Designing a minibinder for a nucleoside diphosphate kinase regulator

The starting design is a helical minibinder of 69 residues: SLFLKLFSAAYDSKDSKAGREASLKYLVEGYGDEDNEEYQDKFIEQFRKLAEKNPAVKEIFEEAEKEDQ

Its target is a nucleoside diphosphate kinase regulator from Burkholderiaceae, or possibly one domain of it: MTATKTNTATLYLTELDVTRLERIASRADSAQLEDMLDSLLARATIVAPEEIPTDVVTMNTRLVCNLPGEQAPRNWTLVYPDAADFDAGRLSVLSPVGQALLGARAGQTVSYRLPDGREQQVSVAGIAFQPEASGQYTL

The two are predicted to dock like this:
Amino acid sequence: MTATKTNTATLYLTELDVTRLERIASRADSAQLEDMLDSLLARATIVAPEEIPTDVVTMNTRLVCNLPGEQAPRNWTLVYPDAADFDAGRLSVLSPVGQALLGARAGQTVSYRLPDGREQQVSVAGIAFQPEASGQYTL
Amino acid sequence: SLFLKLFSAAYDSKDSKAGREASLKYLVEGYGDEDNEEYQDKFIEQFRKLAEKNPAVKEIFEEAEKEDQ
């Protein structure tokens, strides 16, 4: 049947993540971040951190990603911009990849745009650590 | 632009892990700063340093410089 399409339609965000992202957008005066947030908020179901499904990529979630053309998965943590560090596996939420991953579910494939204009996909193979699933609601 | 030619070639490279990793580093970190021009310049400089030690990266860099002119 079509159950998989129904699962991919729901976008969840935590209240805390939204609040922090809105503050960052305001301070940075970033049209790109504000546009991202407006798009997400138009279709998101915002819940308390305690209520977020355990398969949702939230801020500070460590996820396992598959990139096109790579056989080995990558282990990335979705972080705020000032904590970004590629060598440590910390992916900025402001990056095109990070924007696409926020609110994604395990098992989903999401799309992002490269600097040269090409669309690329990244698959969320799994979640290795979601703070909320571990009871860390304010991480 | 030199940045776009370098990024595209590095991202597509099968022969240069260092080039691909540099392109992914830009992609992961590059929009943490609203001024992409500054980060694009950092990417070009990082790539130039890699080219000094890595023939595959050097070839990518030199080809991108030619095509940018």
């Amino acid at each position: 049947m079509t159950a998989t399409k129904t699962n991919t339609a729901t976008l969840y965000l935590t209240e805390l993540d939204v609040t922090r992202l809105e503050r960052i957008a305001s301070r940075a005066d970033s049209a790109q971040l504000e546009d991202m947030l407006d798009s997400l908020l138009a279709r998101a179901t915002i819940v308390a951190p305690e209520e977020i499904p355990t398969d949702v990529v939230t801020m500070n979630t460590r996820l396992v990603c598959n990139l096109p053309g790579e056989q080995a998965p990558r282990n990335w943590t979705l972080v705020y911009p000032d904590a970004a560090d590629f060598d440590a596996g910390r992916l900025s939420v402001l990056s095109p990849v990070g924007q696409a991953l926020l609110g994604a579910r395990a098992g989903q494939t999401v799309s992002y745009r490269l600097p040269d204009g090409r669309e690329q996909q990244v698959s969320v193979a799994g979640i290795a650590f979601q703070p909320e699933a571990s009871g860390q609601y304010t991480l | 632009s030199l940045f776009l030619k370098l990024f595209s070639a590095a991202y597509d490279s099968k022969d240069s892990k260092a080039g691909r990793e540099a392109s992914l580093k830009y992609l992961v970190e590059g929009y943490g700063d609203e001024d992409n021009e500054e980060y694009q310049d950092k990417f070009i400089e990082q790539f130039r340093k890699l080219a000094e030690k890595n023939p595959a990266v050097k070839e990518i860099f030199e080809e991108a410089e030619k095509e940018d002119q």

All structures and outcomes described here come from computation, not from experiment.

The binder rests on the target through its first two helices. From helix 1, Phe3, Leu4, Phe7 and Tyr11 cover target Leu114 and Pro115, while Ser8 and Asp12 meet target Asp116 and Arg118. From helix 2, Tyr26 and Leu27 join the same nonpolar patch, and Leu24, Lys25, Val28 and Glu29 gather around target Phe86. Binder Arg20 and Glu21 form salt bridges with target Glu70 and Arg74. Each new design mutates the best binder so far, called the baseline.

1. If we introduce p.Phe7Asp, we see far looser predicted binding. Binder Phe7 lies against target Leu114 and Pro115, whereas the mutant cannot be placed reliably on the target. A carboxylate probably gains too little from this nonpolar surface to repay the loss of its surrounding water.

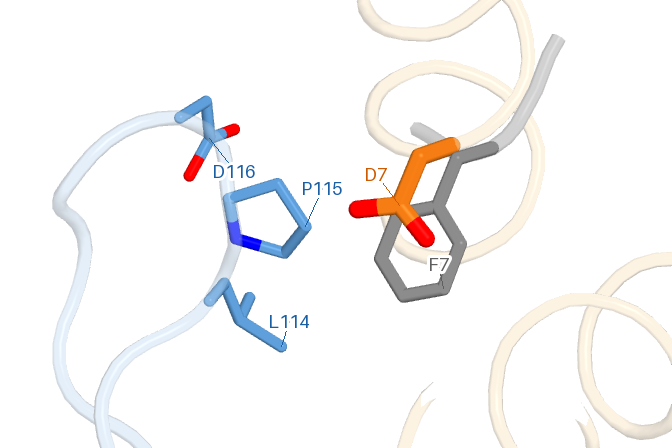
The p.Phe7Asp site, with the old side chain in gray, the new one in orange, and target Leu114, Pro115 and Asp116 in blue. Dashes in these pictures mark polar contacts in a single prediction; the text counts only contacts that most of the models share.

2. The p.Tyr31Thr mutation boosts predicted affinity for the target. In the loop after binder helix 2, tyrosine leans on target Leu94; threonine only grazes that residue and target Gln32. Elsewhere, binder Leu4 gains contact with target Asp116. The smaller side chain may let the binder settle more comfortably. This design becomes the baseline.

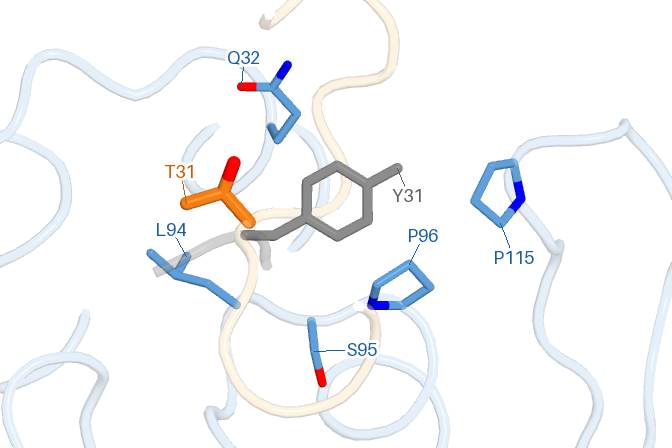
The p.Tyr31Thr site with target Gln32, Leu94 and Ser95.

3. Relative to the baseline, p.Tyr26Pro makes the modelled interaction weaker. A glancing contact with target Pro115 gives way to one with Pro96, and binder Tyr11 loses a hydrogen bond to target Tyr112. Proline lacks the amide hydrogen that a helix uses, so distortion of helix 2 is a plausible cause.

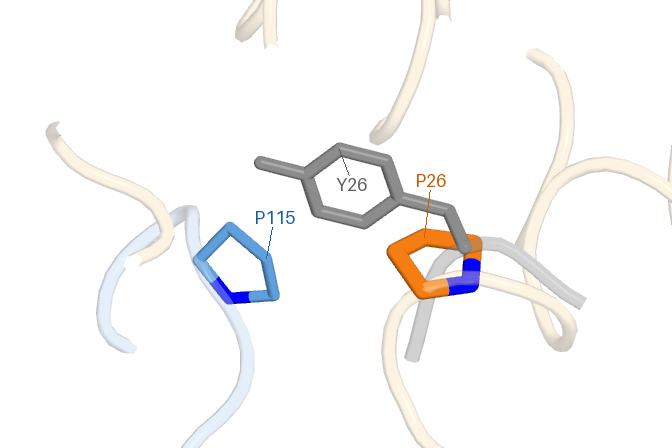
The p.Tyr26Pro site beside target Pro115.

4. With p.Glu29Gln + p.Thr31Ile, computed affinity falls. Binder Glu29 lies along target Ala84, Asp85 and Phe86 and hydrogen-bonds to the Phe86 backbone; glutamine loses the bond and only skims the surface. Binder Ile31 scarcely reaches target Leu94. The lost bond may matter, but the two mutations are not separated here.

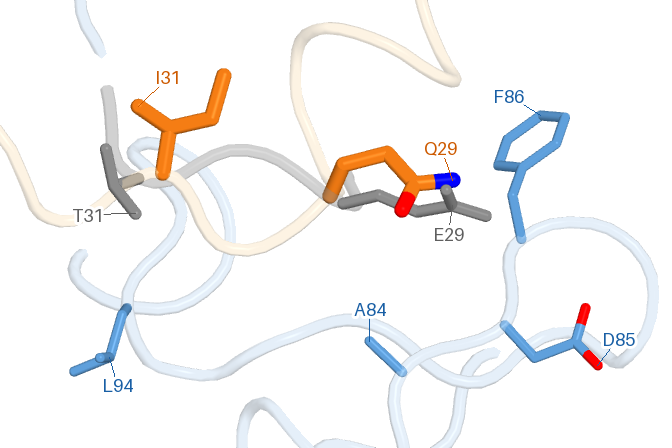
The p.Glu29Gln + p.Thr31Ile sites with target Ala84, Asp85, Phe86 and Leu94.

5. The p.Asp12Trp variant is set against the baseline, and its predicted binding is about the same. Helix 1 gives up a salt bridge with target Arg118, while the indole spreads over target Leu114, Arg118 and Q120's side of the strand and hydrogen-bonds to Asp116. Gain and loss appear to cancel, and the mutation is not kept.

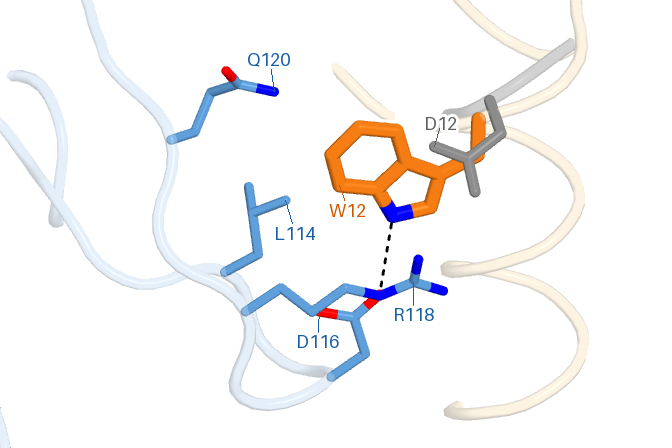
The p.Asp12Trp site with target Leu114, Asp116, Arg118 and Gln120.

6. What happens to modelled binding with p.Leu4Tyr + p.Tyr26Trp is that it goes down. Both new rings meet target Pro115, but binder position 4 loses contact with target Asp116. Two larger side chains may crowd this loop, although neither can be blamed individually.

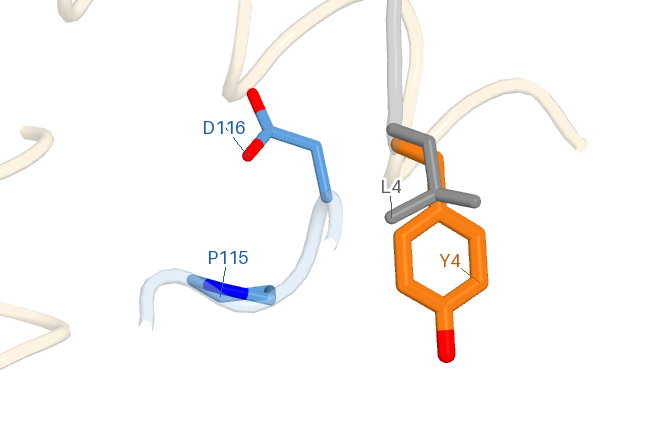
The p.Leu4Tyr site with target Pro115 and Asp116.

7. If we introduce p.Leu4Met + p.Lys25Leu + p.Tyr26Trp + p.Leu27Asn, we see much looser predicted binding. No dependable complex emerges. In the baseline, binder Lys25 touches target Phe86, and the other three residues lie around target Pro115. Putting a polar amide in place of Leu27, which also covers target Leu114, is one likely cost among these changes.

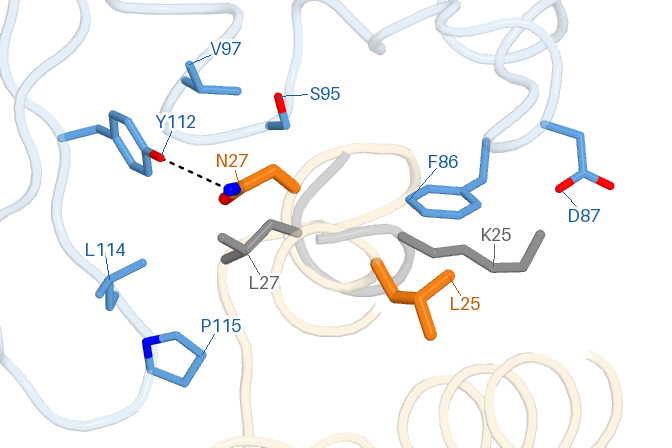
The p.Lys25Leu + p.Leu27Asn sites with target Phe86, Val97, Tyr112, Leu114 and Pro115.

8. The p.Asp12Met + p.Glu21Trp + p.Leu24Tyr + p.Val28Leu mutations severely compromise computed affinity, leaving the binder's placement uncertain. They remove the acids paired with target Arg118 and Arg74. They also enlarge binder Leu24, which meets target Leu67 and Phe86, and binder Val28, which nestles among target Trp76, Phe86 and Leu91. Lost charge pairing and overfilling could both contribute.

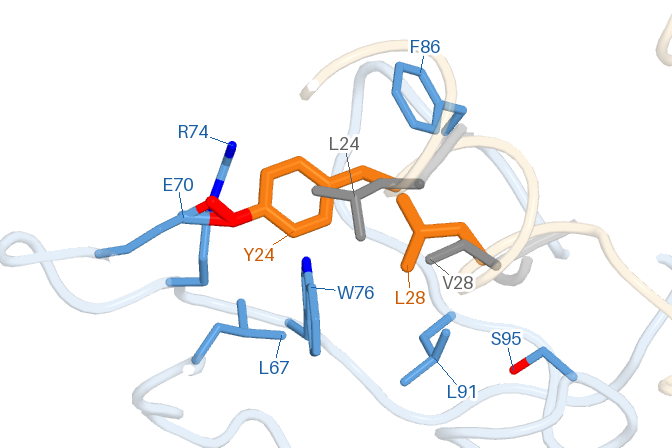
The p.Leu24Tyr + p.Val28Leu sites with target Leu67, Trp76, Phe86 and Leu91.

9. Relative to the baseline, p.Glu29Leu makes the predicted interaction weaker. Leucine still lies along target Ala84, Asp85 and Phe86, but its side chain cannot hydrogen-bond to the Phe86 backbone. Binder Tyr11 also loses its bond to target Gln120. These losses seem to outweigh new contacts from binder Leu27 and Val28 and the removal of a like charge beside target Asp85.

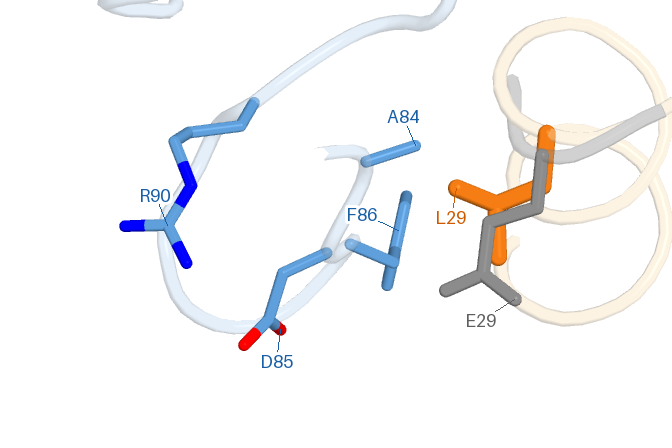
The p.Glu29Leu site with target Ala84, Asp85, Phe86 and Arg90.

10. With p.Tyr11Lys + p.Thr31Tyr + p.Asp33Ala + p.Gln40Arg, expected affinity falls. Binder Lys11 still touches target Leu114 but lacks tyrosine's hydrogen bonds to target Tyr112 and Gln120, and the salt bridge from binder Arg20 to target Glu70 disappears. Binder positions 33 and 40 have little or no contact, while Tyr31 returns to target Leu94. Both that reversal and the lost polar contacts probably count against the design.

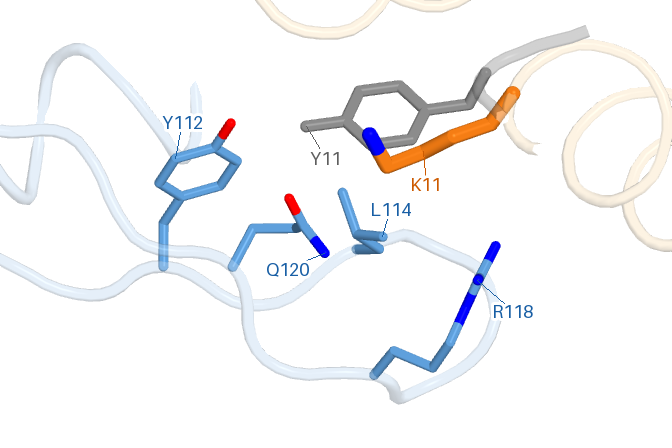
The p.Tyr11Lys site with target Tyr112, Leu114, Arg118 and Gln120.

11. The p.Leu4Asn + p.Phe7Leu variant is set against the baseline, and its modelled binding is far inferior. Both binder residues still reach target Pro115, but position 4 loses target Asp116 and position 7 loses target Leu114. Together with design 1, this suggests that the reach of the phenyl ring matters, although Asn4 may share the blame.

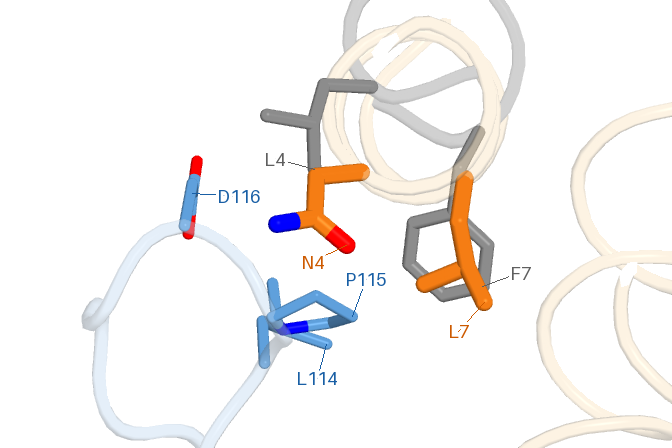
The p.Leu4Asn + p.Phe7Leu sites with target Leu114, Pro115 and Asp116.

12. What happens to predicted binding with p.Gly19Ala + p.Ser23Ala is that it goes up. Neither position makes a lasting contact with the target before or after, so contacts do not explain the gain. Alanine favors a helix more than glycine or serine does and may steady helix 2. Both mutations enter the baseline.

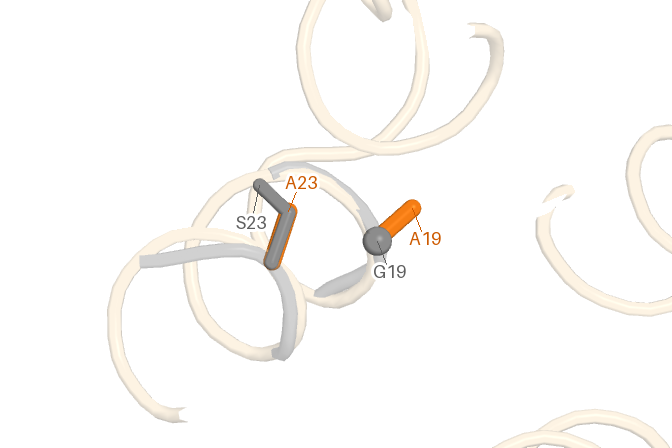
The p.Gly19Ala + p.Ser23Ala sites, with no target residue near enough to draw.

13. If we introduce p.Val57Ala, we see essentially steady computed binding. This position in binder helix 4 holds no persistent contact with the target as either residue, and the fold apparently tolerates the smaller one. The baseline keeps valine.

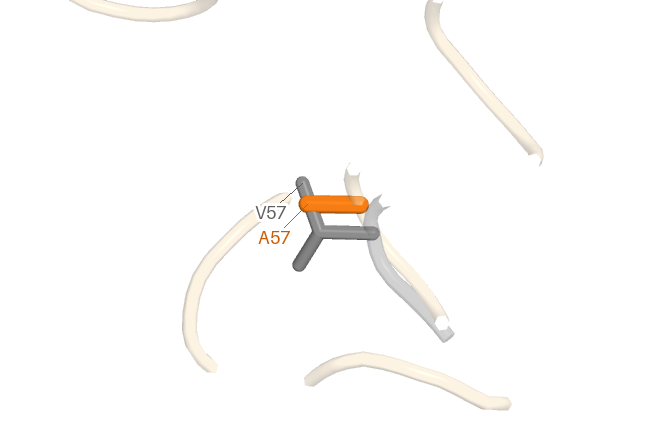
The p.Val57Ala site, with no target residue close enough to show.

14. The p.Lys5Leu + p.Glu21Asp + p.Glu34Pro + p.Gln40Asn mutations boost predicted affinity. The shorter binder Asp21 retains the salt bridge with target Arg74 and the contact with Phe86, but no longer sits near the like charge of target Glu70. Binder Pro34, in a loop, rests on target Pro115, which glutamate only brushes. Binder Thr31 closes on target Gln32, while positions 5 and 40 remain without steady contacts. Better packing and charge placement may help, although binder Lys17 now approaches target Arg74, and no mutation is tested alone. All four are carried forward.

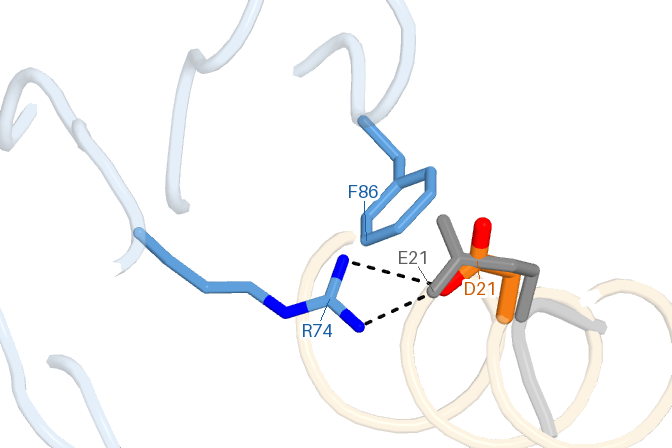
The p.Glu21Asp site with target Arg74 and Phe86.

15. Relative to the baseline, p.Leu27Thr + p.Glu29Tyr makes the modelled interaction much weaker. Binder Leu27 by now sits among target Pro96, Val97, Tyr112 and Leu114, a patch that threonine hardly reaches. Binder Tyr29 preserves the hydrogen bond to target Phe86, but the backbone bond between binder Val28 and target Ser92 is lost. Poor filling at position 27 is a likely cause, though the bulk of Tyr29 may contribute.

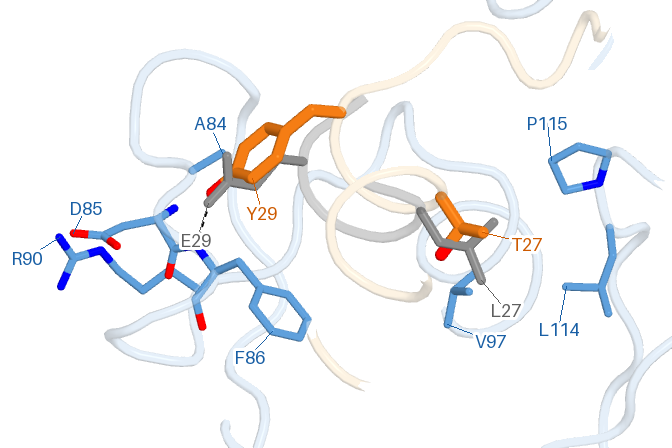
The p.Leu27Thr + p.Glu29Tyr sites with target Asp85, Phe86, Val97 and Leu114.

16. With p.Phe7Trp + p.Leu27Ala, predicted affinity falls sharply. Binder Trp7 keeps the contacts with target Leu114 and Pro115 and adds Asp116, but binder Ala27 merely grazes target Ser95 and Pro96. The vacated nonpolar patch is again the suspect. The larger ring may also disturb helix 1, where Leu4 loses target Pro115 and Tyr11 loses its bond to target Tyr112.

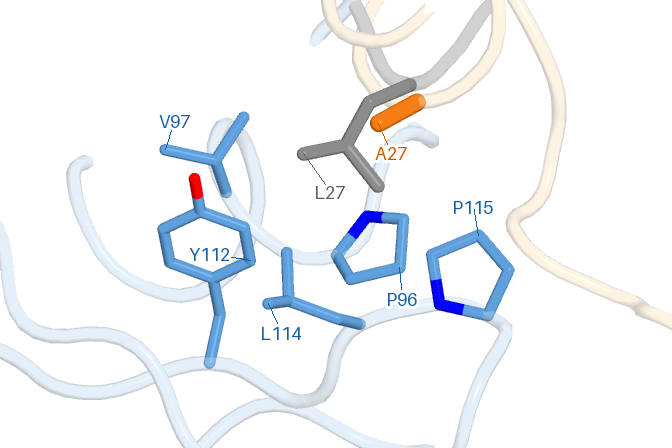
The p.Leu27Ala site with target Pro96, Val97, Tyr112 and Leu114.

The best design overall is design 14, predicted to bind far better than the start and with a confidently modelled interface. It carries p.Lys5Leu + p.Gly19Ala + p.Glu21Asp + p.Ser23Ala + p.Tyr31Thr + p.Glu34Pro + p.Gln40Asn.

Its sequence is: SLFLLLFSAAYDSKDSKAARDAALKYLVEGTGDPDNEEYNDKFIEQFRKLAEKNPAVKEIFEEAEKEDQ

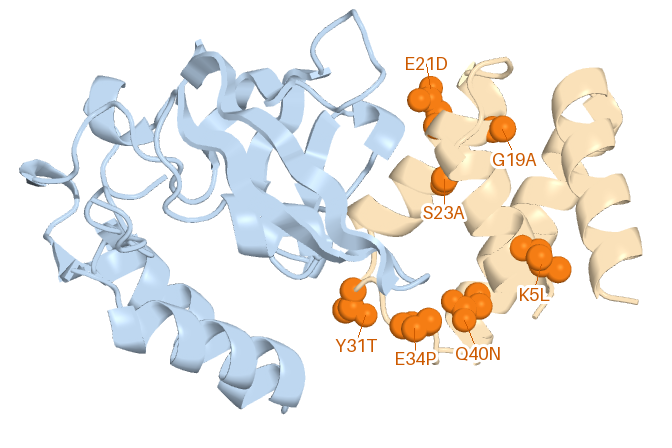
The final complex, with the target in pale blue, the binder in pale orange, and side chains that differ from the start as orange spheres.

The predictions favor a binder that covers two nonpolar regions with side chains of fitting size. Binder Phe7 and Leu27 serve the region around target Leu114, and binder Leu24 and Val28 the region around target Phe86. At the edges, the favored design has Tyr11 bonding to target Tyr112 and Gln120, Glu29 bonding to the target Phe86 backbone, and Arg20 and a short acid at 21 pairing with target Glu70 and Arg74. Binder position 12 accepts aspartate or tryptophan. Threonine is preferred to tyrosine at 31, and alanines at 19 and 23 are favored as a pair. The predictions argue against aspartate at 7, proline at 26 and leucine at 29 and, less certainly because those mutations come in groups, against a small or polar residue at 27 or extra bulk at 24 and 28.